Q: A tryptophan on a helix, beside a loop bearing a phenylalanine, marks this site on DNA polymerase III subunit chi, from a gammaproteobacterium.

The target sequence is: MSRVDFYILQNSVADGRYLFACKLAEKVHSLGNRIYIHTSSAADSAALDELLWTFRAGSFLPHAVSQDESMPVLIGHDSEPTDQRQVLINLAGSVPSFFSRFERVVEIIENGDAERQDGRVRFISYREHGIEPTPHNLTL

The starting minibinder is: SKEILLKIKPIIRKGFKAVLKYFDENKDKETEEDKELKKIMLKIFFKLAEIYEKAMKEVEEEEALQ

Predicted complex (target, then binder):
Amino acid sequence: MSRVDFYILQNSVADGRYLFACKLAEKVHSLGNRIYIHTSSAADSAALDELLWTFRAGSFLPHAVSQDESMPVLIGHDSEPTDQRQVLINLAGSVPSFFSRFERVVEIIENGDAERQDGRVRFISYREHGIEPTPHNLTL
Amino acid sequence: SKEILLKIKPIIRKGFKAVLKYFDENKDKETEEDKELKKIMLKIFFKLAEIYEKAMKEVEEEEALQ
């Protein structure tokens, strides 16, 4: 049974959802986990790929888009990874059908009424799968 | 120094991306030798990533003492 964590941003920061995803991926990787980050499109995957290189000067987190499952952090928008990974970070708008393959699923909700409404839809979807998500409020 | 490390990072990134591109473009013709070469190249890059992060952490700690 997957553990689902919702991180609810209390402030508006440019690309806050993506920025938090980078910080979390770095932390989770440092704990020995392999990560899959799911996005909505090739353009979103490319933007995240670039942000992972630049979000923090001291980071050098090996990652790739879709192409090489030997990477500790993998970004995808079409297909799910075939290898075993512990953590899914969802940056898409809907709950991925494959979420239950992961021990931990991370949802990130940007500050705003529309974003919170979209997040509520995903929250309810996990609950309908028999999972009670854990909310975390944070300021980025 | 931090300035030197910041200049090195994009150079290593560029090499890493070129290696990944090479193996992606040749995946249909991948021999056992190619698989072993890929493992070695990735091991080298993962080690470089580790060295970079350690060196940057040391520089940042020295700056904090000043």
């Amino acid at each position: 049974m997957s553990r689902v964590d919702f991180y609810i941003l209390q402030n508006s920061v440019a690309d806050g959802r993506y920025l938090f995803a980078c910080k979390l991926a770095e932390k989770v990787h440092s704990l020995g986990n392999r990560i899959y980050i799911h996005t909505s499109s090739a353009a979103d995957s490319a933007a995240l790929d670039e942000l992972l290189w630049t979000f923090r000067a001291g980071s050098f987190l090996p990652h790739a888009v879709s192409q090489d499952e030997s990477m500790p952090v993998l970004i995808g928008h079409d297909s799910e990874p075939t290898d075993q990974r512990q953590v899914l970070i969802n940056l898409a708008g809907s709950v991925p059908s494959f979420f239950s393959r992961f021990e931990r699923v991370v949802e990130i909700i940007e500050n705003g009424d529309a974003e919170r409404q979209d997040g509520r839809v995903r929250f309810i979807s996990y609950r309908e799968h028999g999972i009670e998500p854990t909310p975390h409020n944070l300021t980025l | 120094s931090k300035e030197i490390l910041l200049k090195i990072k994009p150079i290593i990134r560029k090499g890493f991306k070129a290696v990944l591109k090479y193996f992606d473009e040749n995946k249909d013709k991948e021999t056992e030798e190619d698989k072993e070469l890929k493992k070695i190249m990735l091991k080298i890059f993962f080690k470089l990533a580790e060295i970079y992060e350690k060196a940057m952490k040391e520089v940042e700690e020295e700056e904090a003492l000043q």

How do they meet?

A: Every structure and outcome here comes from computation, not experiment. The binder's first helix lies against chi's W53, with salt bridges to E50 and D49. Its second follows chi's loop past F60, P62 and M71. Each step alters the binder template, the best design so far.

Q: What does D24N+F46V do?

A: The predicted effect is negative. F46 rests against chi's P62, M71 and P72, while valine reaches only P62, probably leaving that nonpolar patch underfilled. Position 24 loses just a glancing contact with chi's Q67.

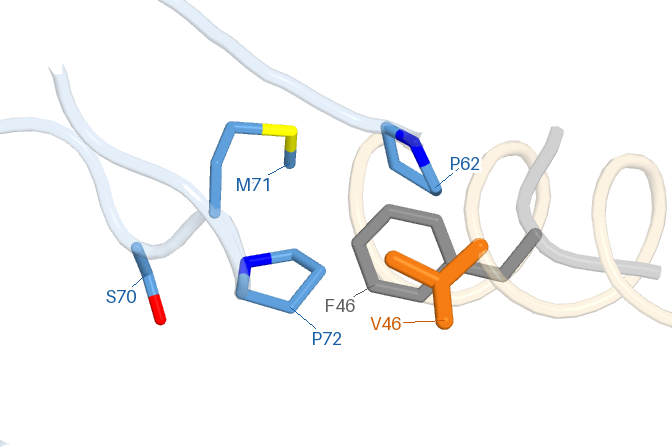
F46V by chi's P62, S70, M71 and P72, with the old side chain gray, the new orange and target residues blue. In every panel, a dashed line is a polar contact in that particular model; the text goes by what most predictions agree on, which may be fewer bonds.

Q: And L6I+F16T?

A: Predicted binding is essentially unchanged. Threonine gives up F16's packing with chi's W53 and P62 and only grazes M71, while I6 settles against chi's A57. Either the ring is dispensable or I6 compensates.

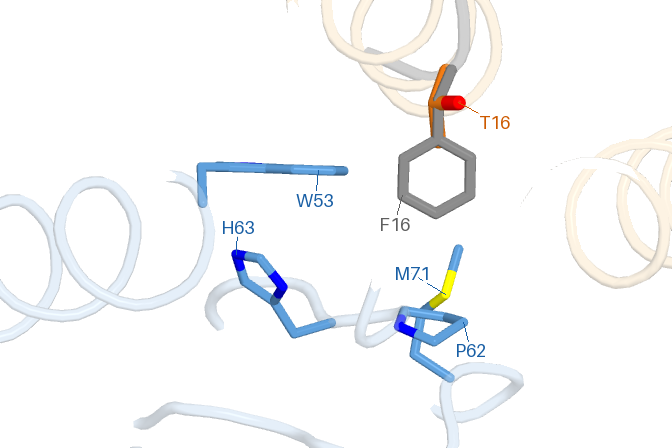
F16T beside chi's W53, P62, H63 and M71.

Q: What about F16K+A49K?

A: A large predicted loss, with no reliable binding pose. F16 and A49 both touch chi's P62, and A49 also meets F60. Charged lysines probably suit this nonpolar surface poorly.

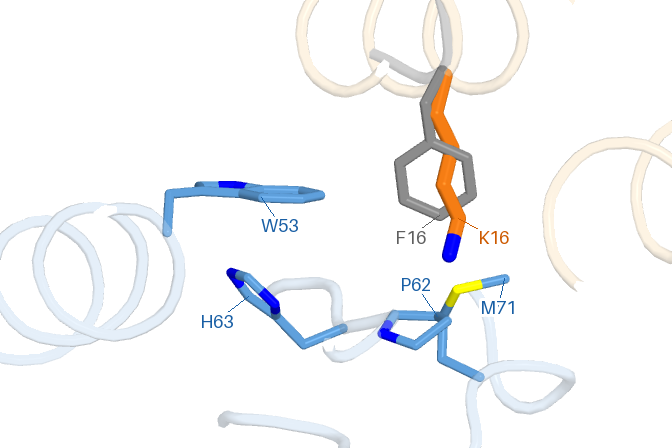
F16K, overlaid on the template's pose, with chi's W53, P62, H63 and M71.

Q: How does I12K+R13H fare?

A: It is predicted to bind far more weakly, and its placement is uncertain. Lysine puts a charge where I12 meets chi's F60, and the shorter, mostly neutral histidine is unlikely to keep R13's salt bridge to chi's E50.

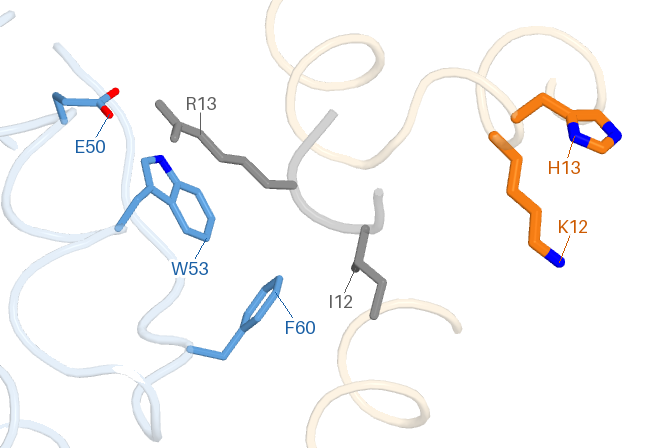
R13H and I12K, overlaid on the template's pose, with chi's E50, W53 and F60.

Q: What happens with L42R+E53K?

A: The pair is predicted to be harmless, so the template stays. R42 trades contact with chi's M71 for a hydrogen bond to S70 and a salt bridge to D68, which the binder's K38 loses. K53 removes a like charge near chi's E26, but also the hydrogen bond to chi's F60 backbone. These changes may cancel.

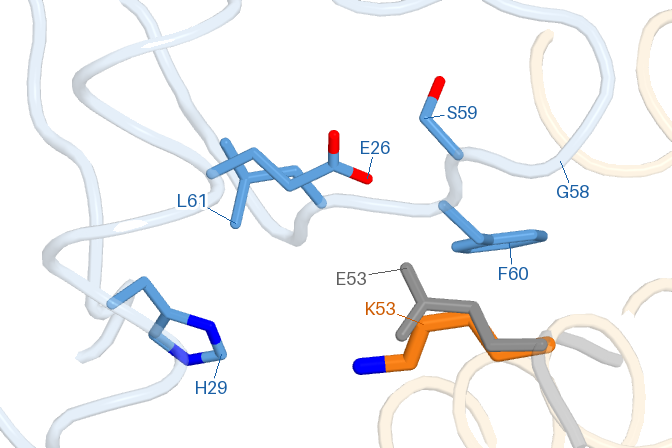
E53K among chi's E26, H29, G58, S59, F60 and L61.

Q: And L42I+F46Y?

A: Predicted binding is reduced. I42 keeps chi's M71 and adds S70, while Y46 hydrogen-bonds to the S70 backbone but leaves M71. A hydroxyl may suit this patch poorly, though neither substitution is isolated.

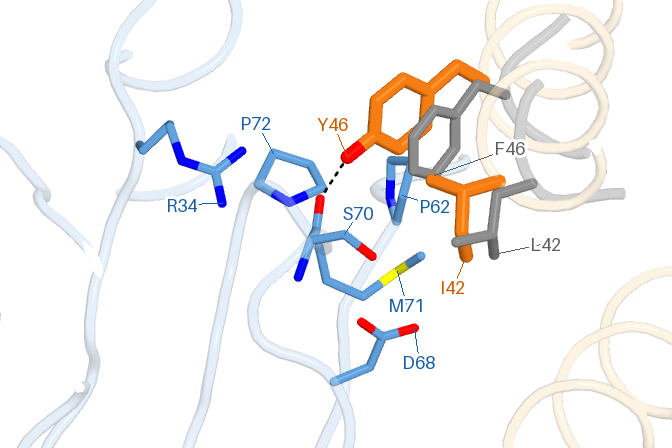
F46Y and L42I near chi's R34, P62, D68, S70, M71 and P72.

Q: What comes of F46K+E60R?

A: The predicted effect is strongly negative, and no dependable pose emerges. Lysine replaces the ring covering chi's P62, M71 and P72, the likelier cause. The binder's E60 only skims chi's R56 and G58, though arginine there could repel R56.

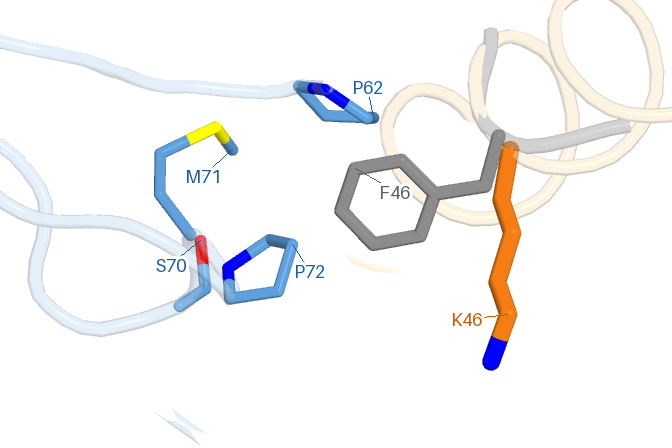
F46K, overlaid on the template's pose, with chi's P62, S70, M71 and P72.

Q: How about Y52I+E53L?

A: Predicted binding is greatly reduced, leaving the pose in doubt. In the template, Y52 and E53 hydrogen-bond to chi's backbone at A57 and F60, respectively. Neither hydrocarbon side chain can make such a bond.

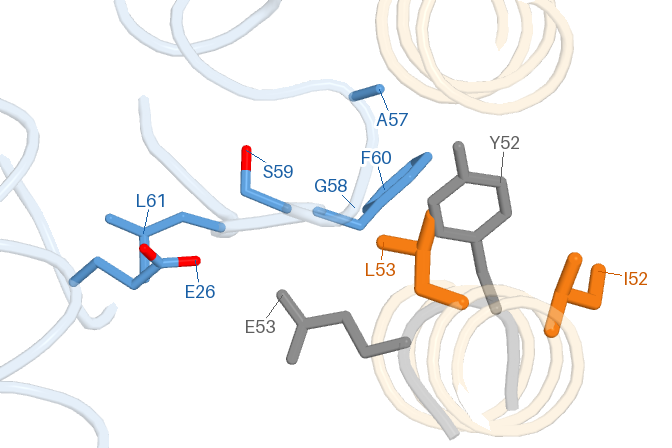
E53L and Y52I, overlaid on the template's pose, with chi's E26, A57, G58, S59, F60 and L61.

Q: What does E53R+M56E do?

A: It is predicted to be very harmful. R53 keeps the bond to chi's F60 backbone but loses packing with S59 and F60, and the binder's F16 leaves chi's W53. Still, E56 gains a salt bridge to chi's R56, so the contacts hardly explain a loss this large.

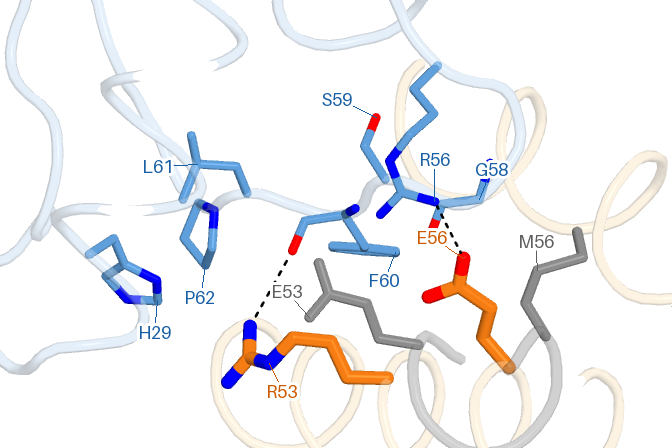
E53R and M56E near chi's H29, R56, G58, S59, F60, L61 and P62.

Q: And L6Y+K38V?

A: This brings a predicted loss. Y6 leans on chi's A57 and the binder's F45 gains packing, but valine drops the salt bridge to chi's D68, and L42 leaves chi's M71. The new contacts apparently fail to compensate.

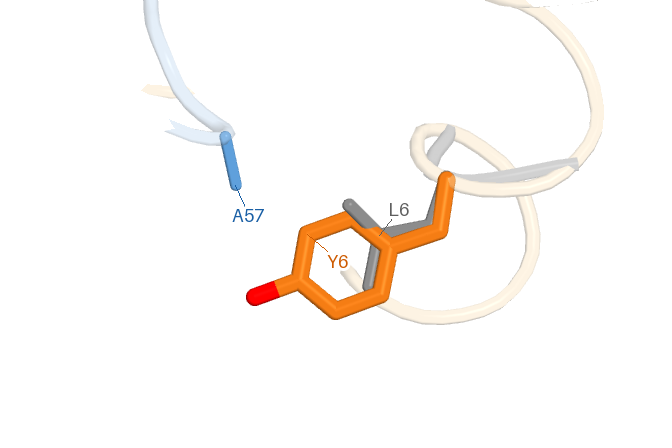
L6Y beside chi's A57.

Q: How does R13M+E53Q compare?

A: It is predicted to bind more weakly. M13 still touches chi's W53 but cannot pair with E50, which the binder's K17 picks up. Q53 keeps the bond to chi's F60 backbone and sheds the charge near E26. The missing charge at 13 is a plausible cause.

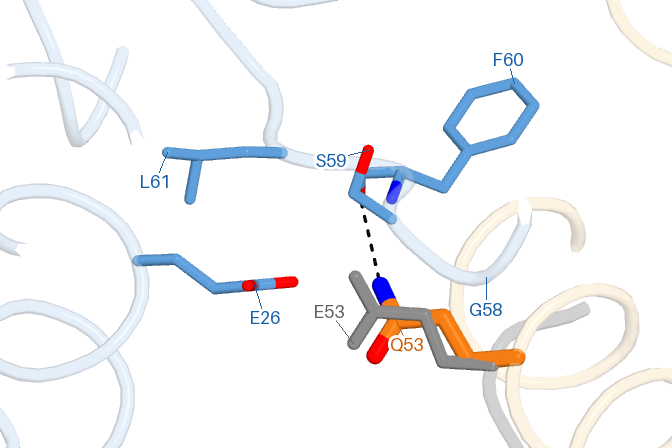
E53Q among chi's E26, G58, S59, F60 and L61.

Q: What about L20N+A49N?

A: The predicted loss is large, with no trustworthy pose. L20 meets chi's M71, and A49 sits against F60 and P62. Polar amides probably fit these greasy spots badly, and position 49 may lack room.

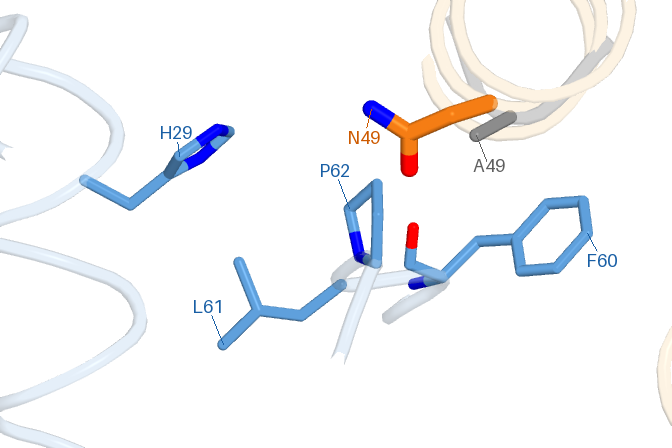
A49N near chi's H29, F60, L61 and P62.

Q: And R13K+E30A?

A: Predicted binding is improved, and this becomes the template. Lysine preserves arginine's contacts with chi's E50 and W53, while position 30, in the binder's loop, has no lasting contact before or after. The binder's K9 newly touches chi's W53, and M56 reaches chi's A57, suggesting a closer fit.

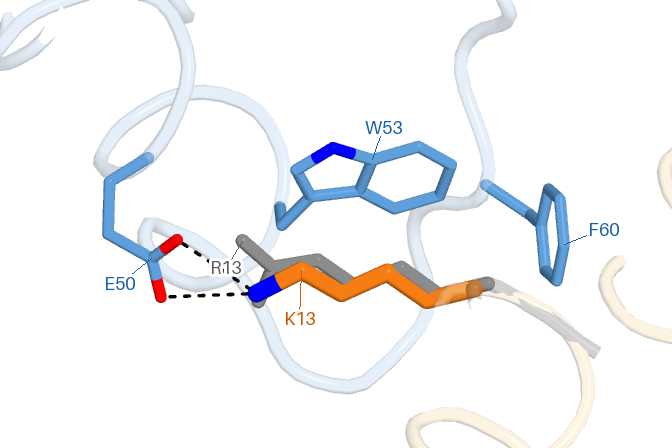
R13K beside chi's E50, W53 and F60.

Q: What does L6I+F46W do?

A: The pair is predicted to be harmful. I6 again meets chi's A57, and W46 keeps P62, M71 and P72 while adding S70. The contacts do not explain this, though the larger ring may fit awkwardly.

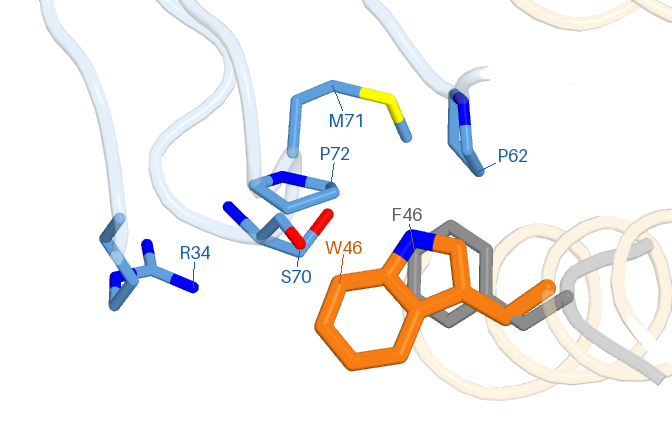
F46W near chi's R34, P62, S70, M71 and P72.

Q: How about K9G+M56Q?

A: It is predicted to bind much more weakly, without a convincing pose. K9 hydrogen-bonds to chi's backbone at W53, R56 and S59, which glycine has no side chain to reach. Glutamine also makes the contact with chi's A57 and G58 more polar.

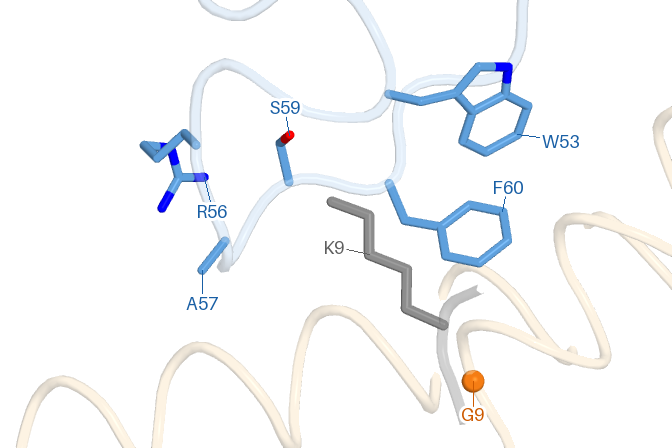
K9G, overlaid on the template's pose, with chi's W53, R56, A57, S59 and F60.

Q: What happens with F16L+A49G?

A: A predicted gain, and both substitutions enter the template. Leucine keeps chi's W53 but releases P62 and M71, and glycine merely brushes F60. The binder's K9 gains a bond to chi's A57 backbone, so smaller side chains may let the helices seat better.

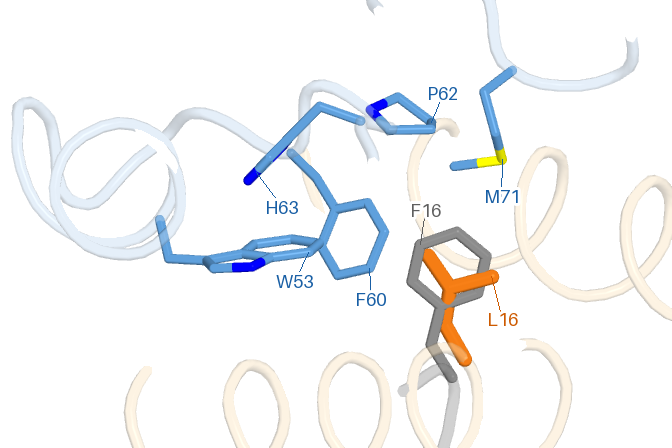
F16L among chi's W53, F60, P62, H63 and M71.

Q: And L20W+E53T?

A: The predicted effect is sharply negative, and the pose is unresolved. Tryptophan may crowd chi's M71 where L20 fits, while threonine is probably too short for E53's bond to chi's F60 backbone.

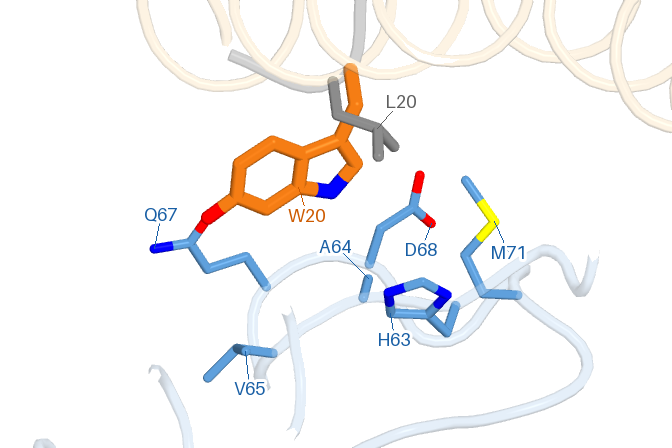
L20W, overlaid on the template's pose, with chi's H63, A64, V65, Q67, D68 and M71.

Q: Which design comes out best?

A: The one carrying R13K+E30A+F16L+A49G, predicted to bind far more tightly than the start, with a confidently modelled interface.

Its sequence is: SKEILLKIKPIIKKGLKAVLKYFDENKDKATEEDKELKKIMLKIFFKLGEIYEKAMKEVEEEEALQ

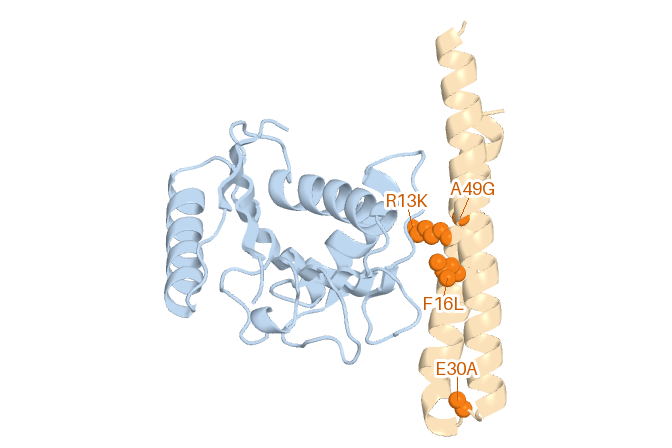
The final complex, with the target pale blue, the binder pale orange and the changed side chains as orange spheres.

Q: What does this target want from a binder?

A: The predictions favor hydrogen bonds from the binder's K9, Y52 and E53 to the backbone in and beside chi's loop, and lysines at 13, 17 and 38 facing chi's E50, D49 and D68. They favor nonpolar side chains of fitting size: I12 on chi's F60, L16 on W53, L20 on M71, M56 by G58, and F46 across P62, M71 and P72, with a tiny residue at 49.

They disfavor charges or amides against that nonpolar surface, replacing F46, and removing the backbone bonds, though K53 is tolerated alongside R42. Because the substitutions come in pairs, each single-position preference remains an inference.